Designing a five-stranded minibinder against a DUF402 domain

The target is a DUF402 domain-containing protein from Eubacteriales, and the binder is a minibinder of 64 residues.

Target sequence: MNKPSIFRTRYIPFETVDISSDELLFRDEELLITRWKAIKPRNDISGGISYTFLKEGIKISRFYDADKRFAYWYCDIIDVEFDNETDRFTLIDLLLDVKLMPDGTMKVLDADELAEALEKGLITQKQACSSLKKMDNILQQIYKGVFPPAICMEEIYWKV
Starting binder sequence: MIIKIRKRKDLEGNELITITLQREKNGDTEILHIFIKIAPDAITITIEELKNGKEIKEEKFEFR

Structure prediction before any mutation:
């Protein structure tokens, strides 16, 4: 199994980070599963398991606290670019995020950053609309009690 | 009732089968996940029951 190169691009502030060192747990045409450790624990997070849904353009991560216990689910809206010649994924952060706590409370994050990016021309109107539509779909799944997707609940990947 | 079945292969080539049964009952969303891993030396089955997004029961079986 070939391990791809994986990069993450953000617009605010603009940066591209190589995250290819994340441990590859699973790869097919639709899904990447990776394990990572925080370089600096922030907000007492030690690491996580990320599920990148390549066609849907979302990344759902199971975060672990400093004691390696489940902290929360974190969902990013992304665009996925793939270069077949170099086997490289670029995950472009589209600024909306949701955090789902173990007690069922949720927080939608960074909607102001989406608005700012659009006003500054950093993203297109099409990207902003796509991000909002994907977020609405995620929120509807949370309201219905069907989030996260089944593969995220499979414990064989939960070793940290 | 909604029934979803997905087959995948892990990095070692083992078959992974995910079966999800979902229903609405008395205003609650009930989900049963069945995860099956078929490896040369064992078959493992994990059954998870969720109500409104929270796991309420889990059972694991291993057959060699």

The target's site has two main parts. One is a strand, L24 to D28 with L31 further on, which offers greasy side chains along with the charges of R27, D28 and nearby E30. The other runs from K144 through the loop residues G145 and V146 into helical A150, I151, M153, E155, I156, Y157 and W158, with E154 in a short loop. This second part mixes greasy surface with two neighboring acids, E154 and E155.

The starting binder met the strand with its own strand 1, the loop after it, and strand 2: R6 formed a salt bridge with target E30, while R8, L11 and L16 all touched target F26. Strand 3 covered the helical part. There T29 hydrogen-bonded to the backbone of target K144, I31 lay against V146, H33 touched A150 and M153, and F35 touched A150, M153 and E154. G53 paired backbone to backbone with target G145. Near target E155, the binder had K60 in a salt bridge, but also three acids, E48, E55 and E58. All structures and outcomes described here were computed, not measured, so experiments could disagree with them.

The first candidate carried the edit L11D, and it was predicted to bind far more weakly, so the starting design remained the running best. L11 sits in the loop after strand 1, where it touched target M1, L24, L25 and F26. The model could not place the edited binder reliably, so there are no new contacts to read. A likely reason is that aspartate puts a negative charge where leucine had greasy neighbors.

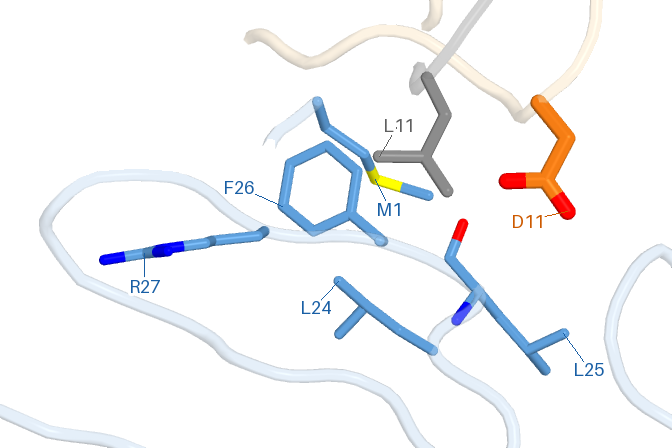
L11D beside target residues M1, L24, L25, F26 and R27, with the old side chain in gray, the new one in orange and the target in blue. Throughout, dashed lines are the polar contacts of just the one model drawn; the discussion ignores those that don't recur across predictions.

The second candidate combined K9R and F35I, and came out far behind in the prediction. K9, on strand 1, had only grazed target F26, whereas F35, on strand 3, lay against A150, M153 and E154. The edited complex had no trustworthy placement. Isoleucine is greasy but lacks the aromatic ring, which may matter here, though this pair cannot show which edit did the harm.

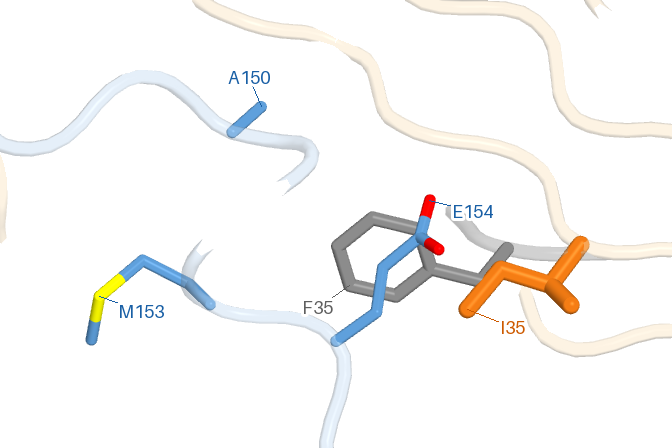
F35I beside target residues A150, M153 and E154.

Next came F35H alone, and it brought a large predicted loss. The running best did not change. With a single edit, the result belongs to position 35: histidine keeps a ring, but a smaller and more polar one, and that probably suits target A150 and M153 less well than phenylalanine. Again the model gave no dependable placement from which to read new contacts.

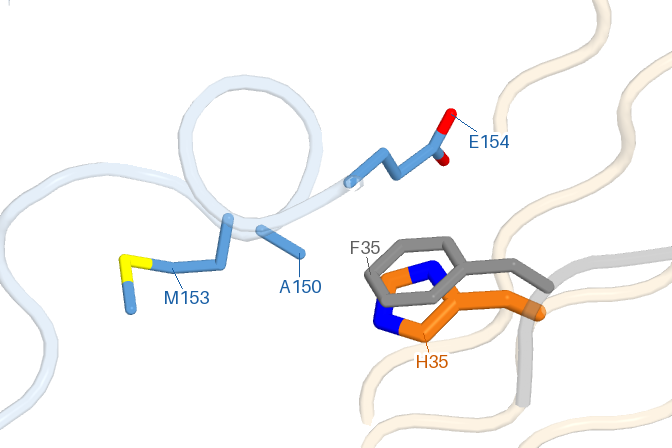
F35H beside target residues A150, M153 and E154.

The following candidate paired I31L with T46E, and it was predicted to bind more tightly, becoming the running best. On strand 3, L31 kept the contact with target V146 that I31 had made. On strand 4, T46 had no steady contact, while E46 hydrogen-bonded to the backbone of target E155 and lay against that residue, despite the like charges. L11 also reached target R27, and K60 now lay along E155. The new hydrogen bond may have outweighed the repulsion, but the two edits were not tested apart.

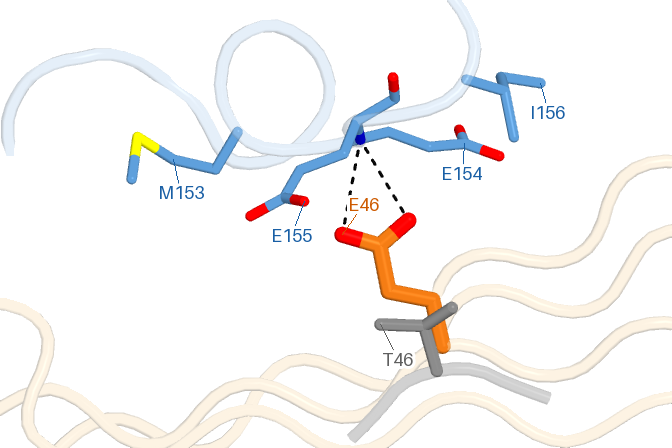
T46E beside target residues M153, E154, E155 and I156.

R8K and E46R were then made together, and the result was a predicted loss. On strand 1, K8 still touched target F26 and formed salt bridges with D28 and E30, where R8 had bridged D28 alone. R46 bridged target E155 and hydrogen-bonded to the backbone of M153. On charge alone this looks favorable, so the contacts at the edited positions don't explain the result. Elsewhere, L11 lost its contact with target R27, and H33 its contact with M153.

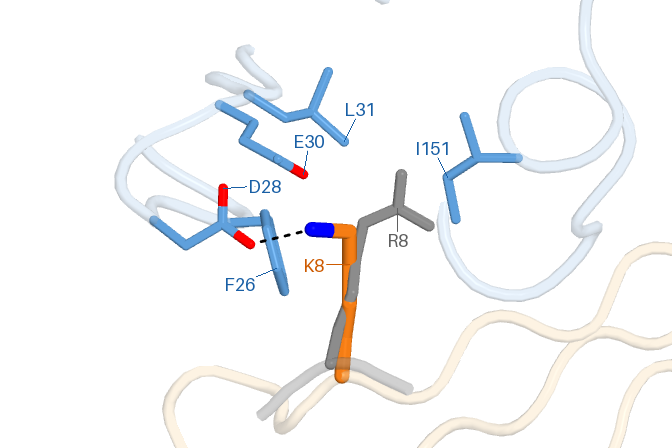
R8K beside target residues F26, D28, E30, L31 and I151.

Another candidate changed three positions, L11Y, L16K and E55I, and fell far behind in the prediction. L11 had touched target M1, L24, L25, F26 and R27; L16, on strand 2, had touched F26; and E55, on strand 5, had sat near the like charge of E155. No reliable placement came out of the model. Lysine at 16 would set a charge beside greasy F26, a plausible cost, but the three edits cannot be separated.

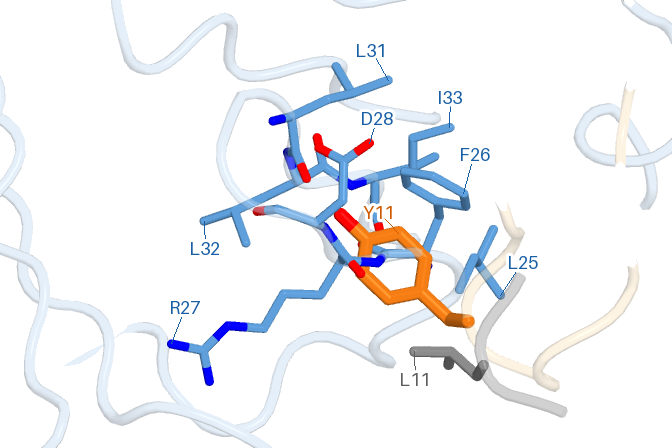
L11Y, laid onto the earlier design's pose, beside target residues L25, F26, R27, D28, L31, L32 and I33.

With K54R, the prediction was essentially level, and the running best was kept. K54 lies on strand 5 and had no steady contact with the target, and neither did R54. Swapping one positive side chain for another away from the contacts would be expected to change little.

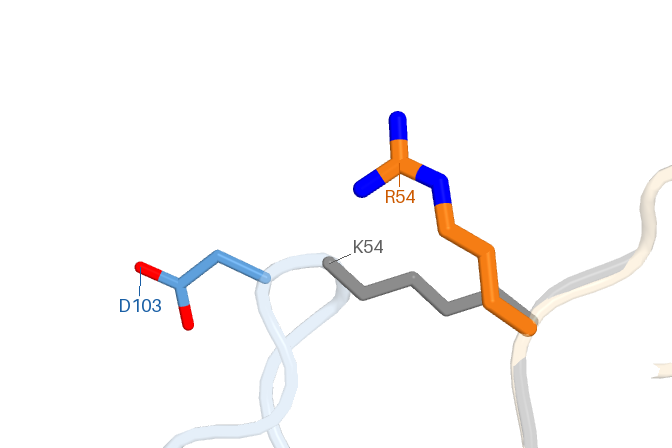
K54R beside target residue D103.

G53T followed, and it was predicted to bind far more weakly. G53 sits in the loop before strand 5, where its backbone hydrogen-bonded to the backbone of target G145. The model no longer placed the complex dependably. Glycine has no side chain, so the likely problem is the added bulk of threonine.

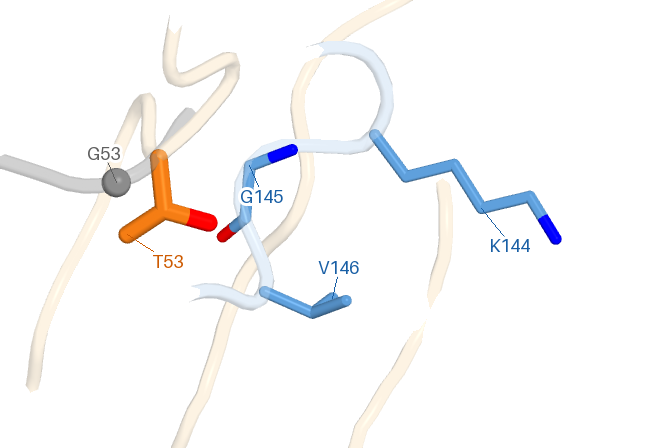
G53T, laid onto the earlier design's pose, beside target residues K144, G145 and V146.

The next candidate joined Q22R, T29V and E55A, with a large predicted loss. Q22, on strand 2, had only brushed target V146; T29, on strand 3, had hydrogen-bonded to the backbone of target K144; and E55 had sat near E155. No dependable new contacts were available. Valine cannot make the hydrogen bond that threonine's side chain made, which may have contributed, but the edits came as a set.

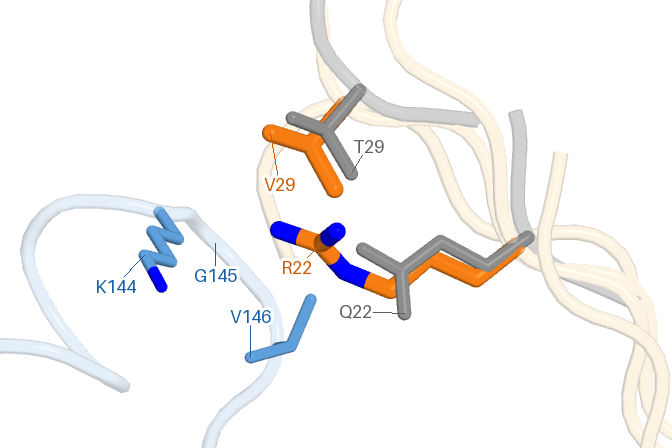
T29V and Q22R, laid onto the earlier design's pose, beside target residues K144, G145 and V146.

E59S, on strand 5, came out behind in the prediction, so the running best stood. Neither E59 nor S59 had a steady contact with the target. The changes appeared elsewhere: R6 lost its salt bridge with target E30, and K60 no longer lay along E155. Why an edit away from the interface should have these effects is not clear from the contacts.

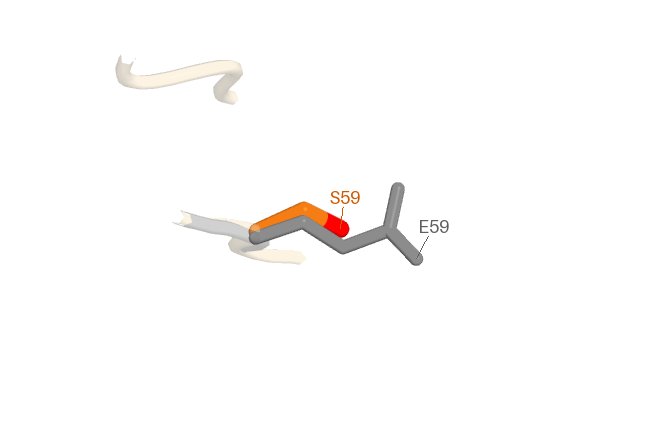
E59S, with no target residue close enough to be drawn.

K9R, F35L and E46R were then combined, and the candidate was predicted to bind far more weakly. K9 was a marginal contact to target F26, F35 covered A150, M153 and E154, and E46 held the backbone of E155. The edited design could not be placed with confidence. Leucine, like isoleucine before it, is greasy without being aromatic, but here too the loss is shared among several edits.

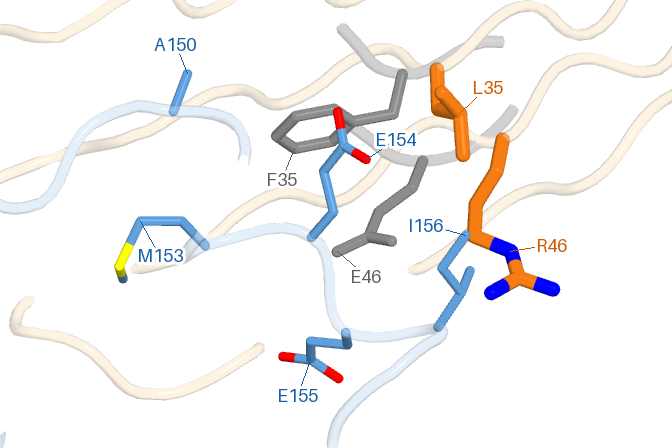
F35L and E46R beside target residues A150, M153, E154, E155 and I156.

F35K, a single edit, also gave a large predicted loss. Although target E154 is an acid that could in principle attract a lysine, F35 also lay against A150 and M153, and a charged, flexible chain is probably a poor partner for those. The complex was not reliably placed.

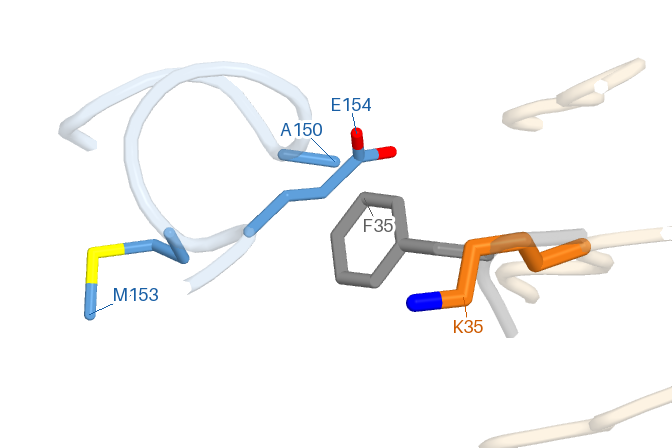
F35K beside target residues A150, M153 and E154.

The candidate with F35Y and E48A was again far behind in the prediction, though this time its contacts could be read. Y35 still touched target M153 and E154 and gained a hydrogen bond to the backbone of A150. A48, on strand 4, lost the contact E48 had made with M153. R8 exchanged its salt bridge with D28 for one with E154 and reached I151, L16 reached I156, and L11 let go of L24 and R27. This suggests a shifted interface, but not which edit was responsible.

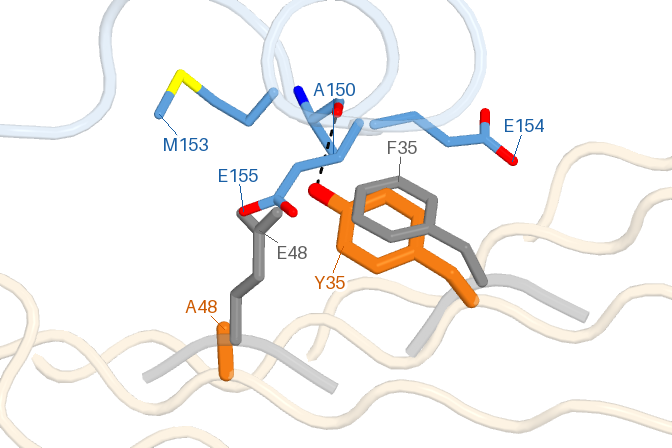
F35Y and E48A beside target residues A150, M153, E154 and E155.

E58R, on strand 5, was predicted to bind more tightly and became the running best. E58 had sat near the like charge of target E155. R58 instead formed a salt bridge with E155, lay against E155 and W158, and hydrogen-bonded to the backbone of M153. The like-charge contacts of E48 and E55 with E155 also disappeared. Replacing repulsion with attraction is the simplest reading.

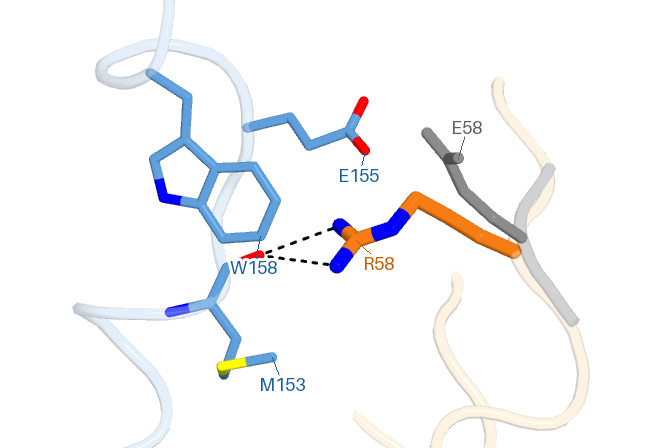
E58R beside target residues M153, E155 and W158.

K9E, L32I and K54R were made together, and the prediction was a near tie, leaving the running best in place. E9 grazed target F26 much as K9 had, and position 32, on strand 3, had no steady contact before or after. R54 gained a hydrogen bond to the backbone of target D103, without a visible benefit. These positions appear to lie at or beyond the edge of the interface.

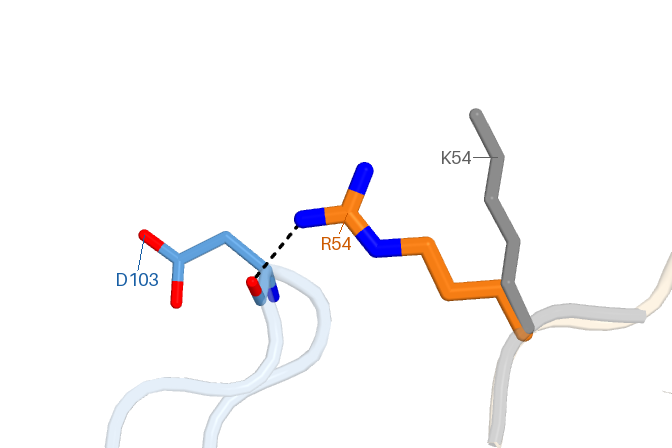
K54R beside target residue D103.

E48V, K54R and E59S came next, and this candidate was a predicted gain, so all three edits were carried forward. V48 only grazed target M153, where E48 had made a fuller contact, and positions 54 and 59 had no steady contact either way. R58 even lost its salt bridge with E155. The contacts therefore don't account for the gain. Removing the negative charge of E48 near the target's acids may have helped, but the edits were not separated, and E59S alone had lost ground on an earlier background.

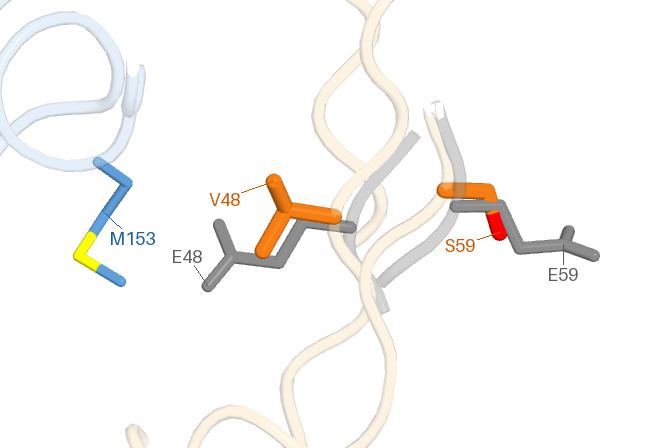
E48V and E59S beside target residue M153.

R58V was then tried on this design and came out behind in the prediction. R58 had hydrogen-bonded to the backbone of target M153 and lain against E155 and W158; V58 kept only the contact with E155. E46 and L50 picked up contacts with E154 and M153, and R54 hydrogen-bonded to the backbone of D103, while K60 no longer lay along E155. Valine cannot form arginine's hydrogen bond, a likely part of the loss.

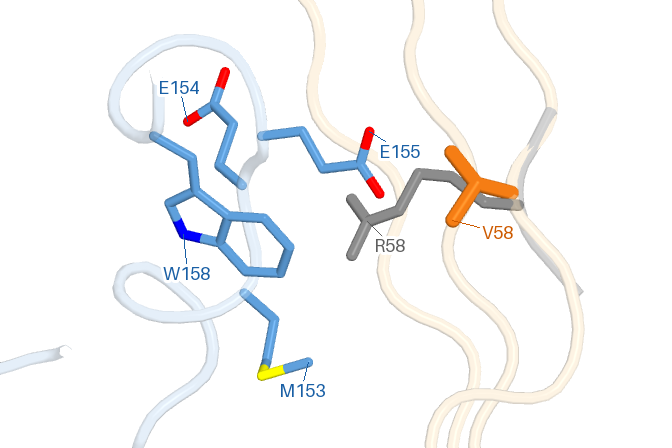
R58V beside target residues M153, E154, E155 and W158.

G53A was predicted to bind about as well as the running best, which was retained. The backbone hydrogen bond to target G145 was gone, but A53 lay against that same glycine. Set beside the large loss with threonine, this suggests that a small residue is what matters in this loop.

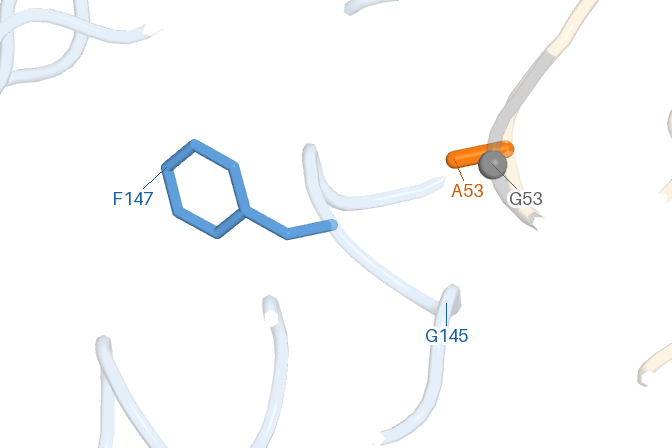
G53A beside target residues G145 and F147.

R6Y, F35Y and L50M together brought a large predicted loss. R6 had bridged target E30, F35 had covered A150, M153 and E154, and L50, on strand 4, had only skimmed M153. The complex had no reliable placement. Tyrosine cannot replace arginine's positive charge near E30, one possible cause among the three edits.

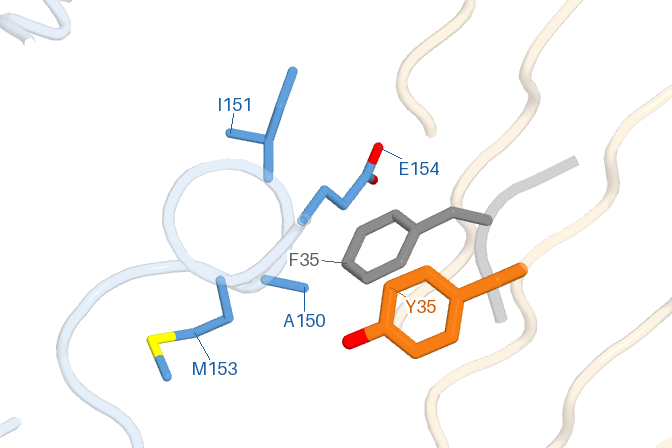
F35Y beside target residues A150, I151, M153 and E154.

The overall best was therefore the candidate that added E48V, K54R and E59S to the earlier I31L, T46E and E58R. It was predicted to bind far more tightly than the starting design.

Final binder sequence: MIIKIRKRKDLEGNELITITLQREKNGDTELLHIFIKIAPDAITIEIVELKNGREIKRSKFEFR

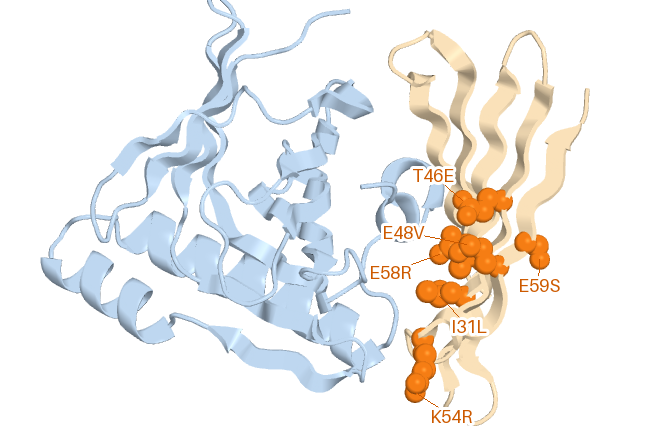
The whole final complex, with the target in pale blue, the binder in pale orange and the side chains that differ from the start as orange spheres.

For this target, the predictions favor a binder that keeps two greasy anchors. Position 11 needs a greasy side chain such as leucine against target L24, L25 and F26, and aspartate there was costly on its own. Position 35 needs phenylalanine against A150 and M153: histidine and lysine each failed alone, and isoleucine, leucine and tyrosine fell far behind in company with other edits. L16 near F26 and L31 near V146 fit the same greasy pattern, though neither was tested alone.

Around the acids E154 and E155, a positive, hydrogen-bonding side chain at position 58 is the best-supported choice, since arginine beat both glutamate and valine there. K60 also bridges E155, but was never varied. Charge is not the whole story, because E46 belongs to the best design and E46R appeared only in losing combinations. Position 53 should stay small, as glycine or alanine, and threonine is best avoided. T29 and R6 are sensible to keep for their contacts with K144 and E30, although the evidence comes from combined edits. Positions 9 and 54 look tolerant, while the value of E48V and E59S remains tied to the company they kept.